The starting design is a nanobody that sits against a putative Se/S carrier protein-like domain-containing protein, using its framework as well as all three CDR loops. Every structure and binding outcome here is a prediction, with no laboratory measurement behind it.

Target sequence: MKYLATFYTHFDATKYHKYIRKKGAMASLKPMPRKLSSSCGSCVVFTMAGELPLEELLTADVERLYQVDGDDYLLLGENE

Starting nanobody: EVQLVESGGGLVQAGGSLRLSCVASGITLSNNLTAWYRQPPGNERDWVATIQSGKIKYADSVKGRFTVSRDNAKNTLYLQMNSLEPEDTATYYCWDRRYSIWGQGTLVTVSS

Folding the sequences together gives this model.
Amino acid sequence: MKYLATFYTHFDATKYHKYIRKKGAMASLKPMPRKLSSSCGSCVVFTMAGELPLEELLTADVERLYQVDGDDYLLLGENE
Amino acid sequence: EVQLVESGGGLVQAGGSLRLSCVASGITLSNNLTAWYRQPPGNERDWVATIQSGKIKYADSVKGRFTVSRDNAKNTLYLQMNSLEPEDTATYYCWDRRYSIWGQGTLVTVSS
């Protein structure tokens, strides 16, 4: 499963990058795709071997969480 | 065969209510991450709500007006839509993460 998380700040993106790797993800901190917008220009793109609960993926620091399928982004949830 | 089938759409006046159903066959919805999306006429598909194991997230535009629930005995996901507005007019789809499948959609039209 491939995901993309967006954040309000770059600091939150770097924090989540470390967090999700500890959960077993292969994760990269990347520029936001042109197709999407967010509060900051950085996102975390990651892959997981299994299914994690939404609440472990969409933590309080995440702005939006997408599932990635090729060039398509499917919003799974967002925080205020 | 794995299938999701939405129903319950129709024409309703602004301020009214509808309940949509998404019946699953060939799969079990119980603890799966499932979601509702909608596609307004001539527009992109928008996220409405996500449910997993009783945890629910809603889009800001529907929060307080829409409620998601699941009946595991009937293998059915519901979307209760209250206080409907013309901006809620769309084809509504259910989706399941585990199987990456979509329903065919059910049209909701809200008139002023």

Residues are numbered sequentially along each chain, not by an antibody scheme. The binder's framework residues Y37, W47 and W102, together with W95 in CDR3, cover the target strand running from L74 to E78. Binder L33 and T50 meet target L54 on a helix, while binder R97 and R98 reach the target loop containing E51 and L52.

Each candidate mutates the parent, the best design so far.

## Serine at 50

What does T50→S do in CDR2, where threonine touches target L54 and hydrogen-bonds to the backbone of target L76?

Predicted binding is reduced. Serine keeps the hydrogen bond but loses the L54 contact, suggesting that threonine's methyl group provides useful packing.

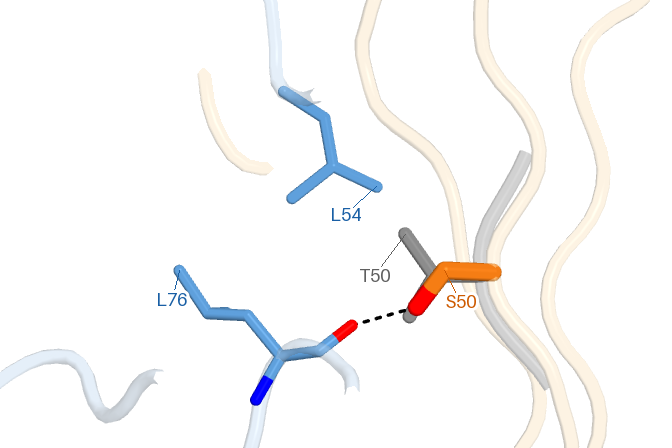
T50→S beside target L54 and L76, with the old side chain gray, the new one orange and target residues blue. Here and below, any dashes link polar atoms that lie close in one sampled model; only those that persist from model to model count as bonds in the text.

## Phenylalanine at 57, valine at 97

How does K57→F/R97→V fare? In CDR2, K57 lies against target L58 and hydrogen-bonds to N79. In CDR3, R97 touches target M1 and hydrogen-bonds to Y3 and the L52 backbone.

The pair sharply reduces predicted binding, leaving no reliable model of the complex. Neither new side chain can form those hydrogen bonds, though either mutation could be responsible.

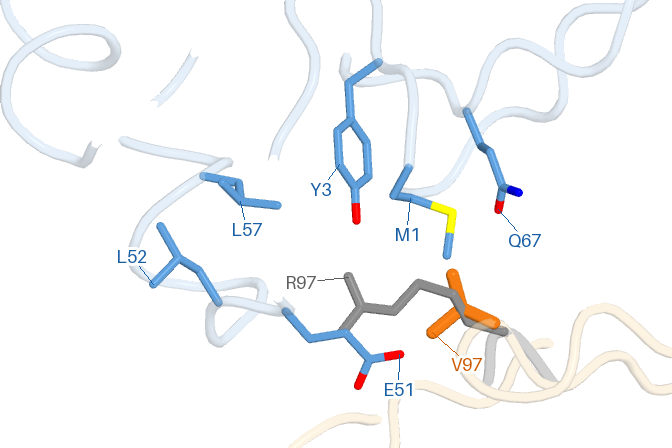
R97→V among target M1, Y3, E51, L52, L57 and Q67.

## Phenylalanine at 33, leucine at 57

What about L33→F/K57→L? CDR1's L33 rests on target L54, while K57 contacts target L58 and N79.

Predicted binding is greatly reduced, and the binder's placement becomes uncertain. The ring may crowd target L54, or the loss of lysine's hydrogen bond may matter.

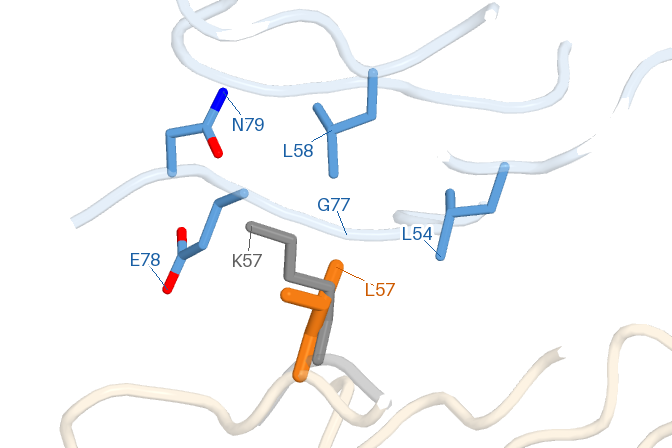
K57→L near target L54, L58, G77, E78 and N79.

## Valine at 50, asparagine at 98

What follows from T50→V/R98→N? T50 meets target L54 and the L76 backbone, and CDR3's R98 forms a salt bridge with target E51.

This candidate has much reduced predicted binding and no dependable pose. Valine lacks threonine's hydroxyl and asparagine lacks arginine's charge, so either loss could contribute.

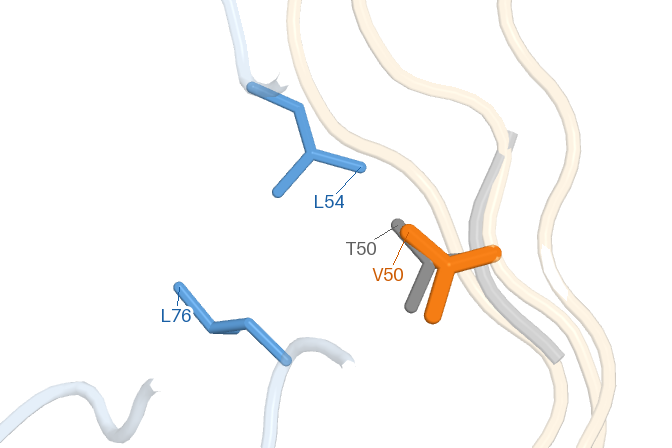
T50→V laid onto the parent's pose, beside target L54 and L76.

## Phenylalanine at 52, histidine at 98

How does the interface respond to Q52→F/R98→H? CDR2's Q52 touches target P53 and hydrogen-bonds to the L54 backbone, while R98 pairs with target E51.

The result is reduced predicted binding. F52 lies against target L54 and E55 without the backbone bond, and H98 touches and hydrogen-bonds to target E51 without a salt bridge. The new contacts may not repay the lost ones.

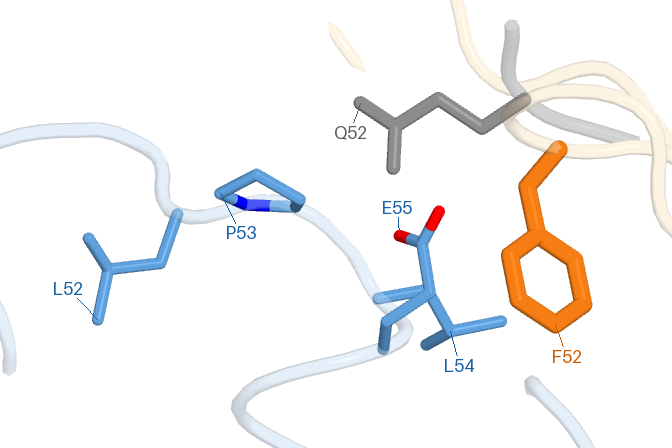
Q52→F alongside target L52, P53, L54 and E55.

## Glycine at 33

What happens when L33→G removes a side chain that meets target L54?

Predicted binding is severely reduced, with no clear docking position. Glycine probably leaves a gap at this hydrophobic contact and may also loosen CDR1.

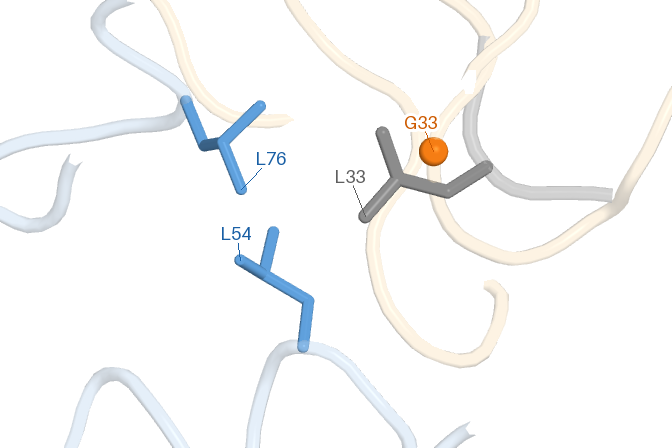
L33→G laid onto the parent's pose, near target L54 and L76.

## Arginine at 100

Does S100→R matter, at a CDR3 position that only grazes target Q67?

It strongly reduces predicted binding. Arginine merely brushes target M1, Q67 and D69, and these contacts do not explain so large a change.

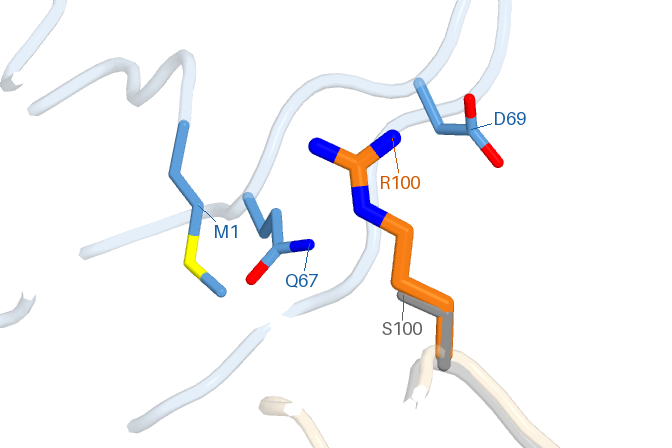
S100→R with target M1, Q67 and D69.

## Histidine at 95

What does a smaller ring do in W95→H, where tryptophan covers target Q67, L74 and L76?

Predicted binding is greatly reduced, and the complex cannot be modelled with confidence. Histidine likely offers too little nonpolar surface for the two leucines.

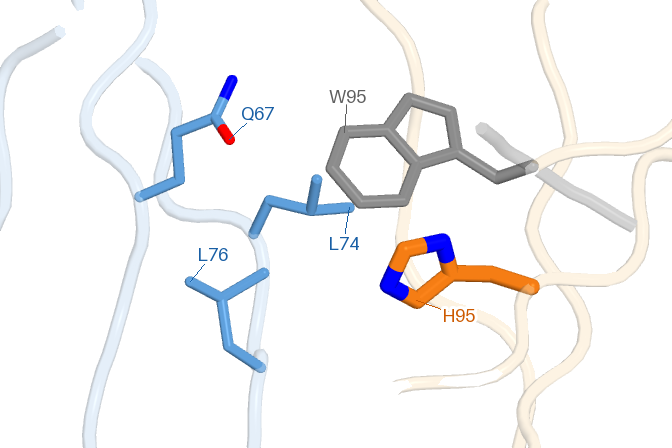
W95→H facing target Q67, L74 and L76.

## Arginine at 95

And W95→R, which offers a long, charged side chain to the same target Q67, L74 and L76?

Here too predicted binding is heavily reduced, without a trustworthy pose. Arginine has reach, but probably cannot replace a broad aromatic face on this largely hydrophobic patch.

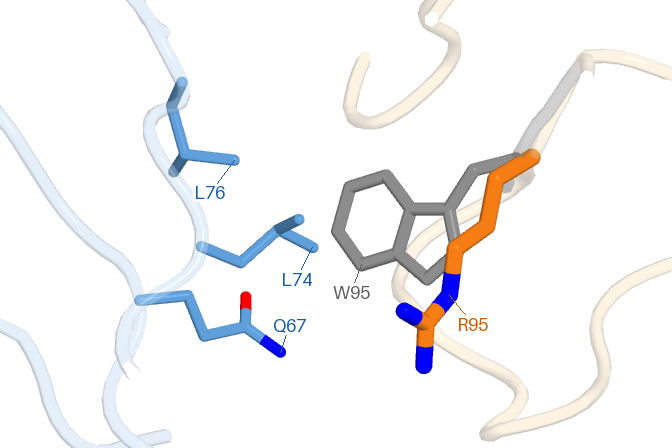
W95→R laid onto the parent's pose, with target Q67, L74 and L76.

## Histidine at 59, glutamine at 100

What comes of A59→H/S100→Q? Both positions lie at the rim, with CDR2's A59 skimming target E78 and S100 skimming target Q67.

Together they sharply reduce predicted binding and leave the pose in doubt. Both side chains grow, but the faint original contacts offer no clear explanation.

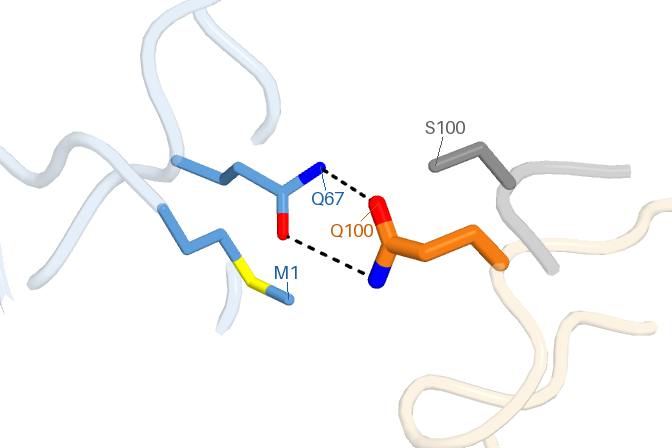
S100→Q near target M1 and Q67.

## Isoleucine at 33

How does L33→I fare, swapping the leucine against target L54 for its isomer?

Predicted binding is greatly reduced, and no convincing placement emerges. Isoleucine is similarly hydrophobic but branches closer to the backbone, so shape seems to matter here.

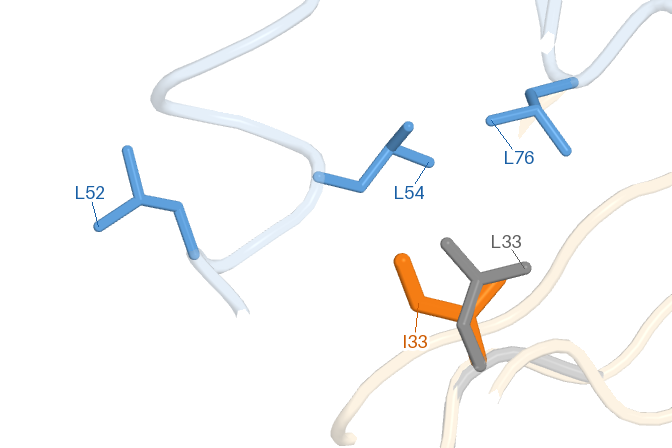
L33→I beside target L52, L54 and L76.

## Threonine at 33

What if L33→T puts a small polar residue at that contact with target L54?

Again predicted binding is much reduced and the pose is unreliable. Along with glycine and isoleucine, threonine points to a preference for leucine's particular reach and shape.

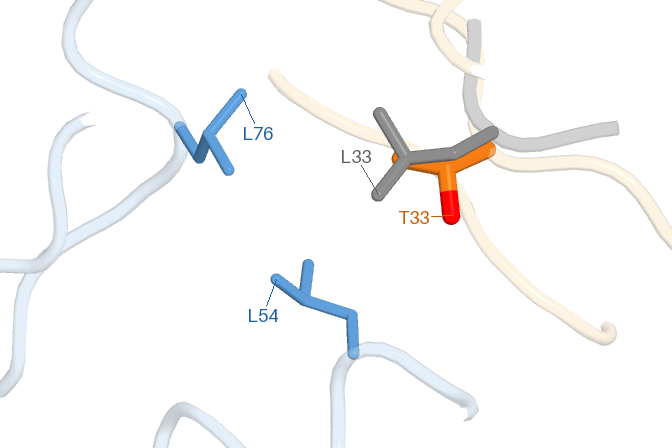
L33→T beside target L54 and L76.

## Glycine at 31, histidine at 98

What does N31→G/R98→H bring? CDR1's N31 has no consistent target contact, while R98 makes its salt bridge with target E51.

Predicted binding is improved, and this candidate replaces the starting design as the parent. H98 touches and hydrogen-bonds to target E51, and binder R97 gains a salt bridge with that glutamate. G31 makes no lasting contact.

The rearrangement around E51 may help, or glycine may let CDR1 settle differently. Neither mutation can take sole credit, especially as R98→H also appears, with Q52→F, in a candidate with reduced predicted binding.

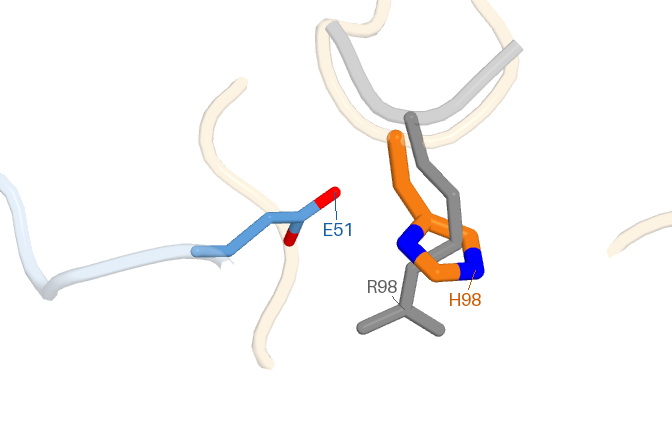
R98→H next to target E51.

## Methionine at 59 and 95

How does the new parent take A59→M/W95→M? A59 lightly touches target E78, and W95 spans target Q67, L74 and L76.

Predicted binding is strongly reduced, with the binder's position unresolved. Losing tryptophan's broad ring would fit the other results at 95, although M59 may contribute.

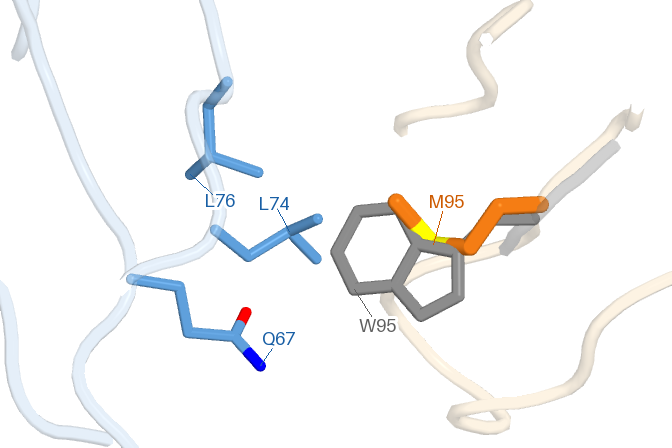
W95→M opposite target Q67, L74 and L76.

## Phenylalanine at 55

What happens with K55→F in CDR2, where the parent's lysine forms a salt bridge with target E55?

The mutation improves predicted binding and is carried forward. F55 lies across target L54, E55 and L58, and binder Q52 regains its contact with target P53. Covering the helix's leucines is probably worth more than a salt bridge that competes with water.

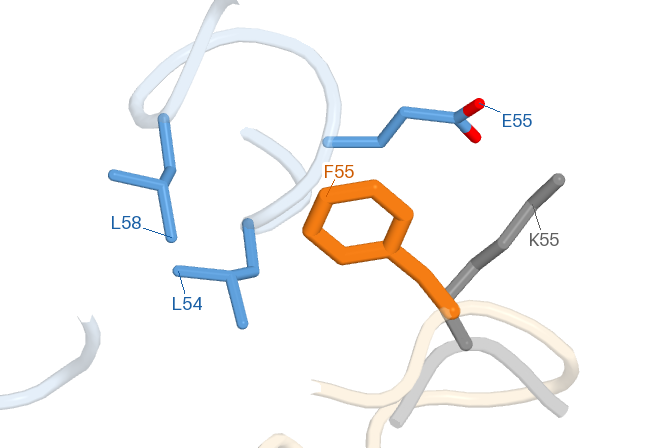
K55→F against target L54, E55 and L58.

## Tryptophan at 55, phenylalanine at 98

What do larger rings do in F55→W/H98→F? F55 covers target L54, E55 and L58, while H98 hydrogen-bonds to target E51.

Predicted binding is greatly reduced, so the parent stays. W55 retains only target E55, and F98 scarcely reaches target E51, although binder K63 gains a salt bridge with target E80. Lost leucine packing, the missing hydrogen bond or both could account for the drop.

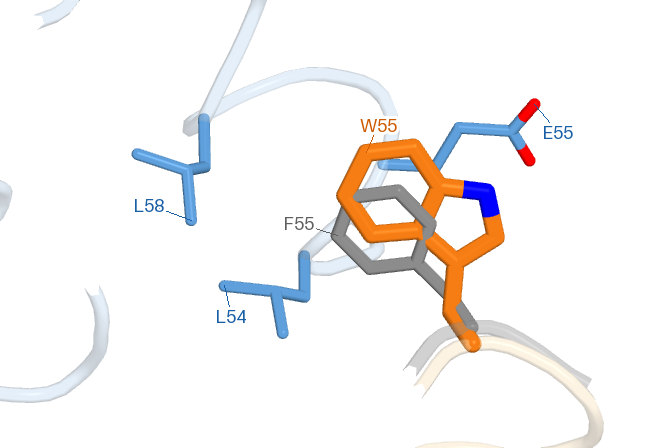
F55→W with target L54, E55 and L58.

## What this target wants

The best design carries N31→G/K55→F/R98→H. Its predicted binding is greatly improved over the start, and its interface is modelled with confidence.

Final nanobody: EVQLVESGGGLVQAGGSLRLSCVASGITLSGNLTAWYRQPPGNERDWVATIQSGFIKYADSVKGRFTVSRDNAKNTLYLQMNSLEPEDTATYYCWDRHYSIWGQGTLVTVSS

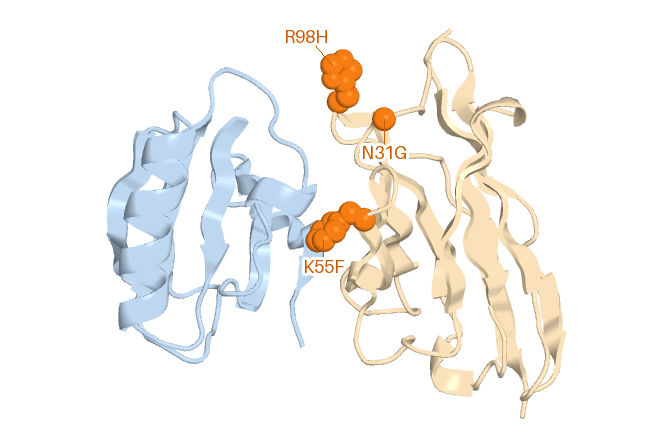
The final complex, with the target pale blue, the binder pale orange and side chains that differ from the start as orange spheres.

The predictions favor closely fitted hydrophobic side chains over the target's leucines. On the binder, that means tryptophan at 95 for the strand, and leucine at 33 and phenylalanine at 55 for the helix. Framework Y37, W47 and W102 also line the strand, though no candidate tests them.

Around that core, the predictions favor keeping the binder's polar contacts: T50 with both its methyl and hydroxyl, Q52 and K57 as hydrogen-bond partners, and R97 with H98 at target E51, accompanied by G31 in CDR1. Apart from T50's methyl, these preferences rest on paired mutations and are less certain.

They argue against replacing binder L33 or W95, even with similar residues, against trading hydrogen-bonding side chains at 50, 52, 57, 97 or 98 for nonpolar ones, and against bulkier residues at 100 and possibly 59.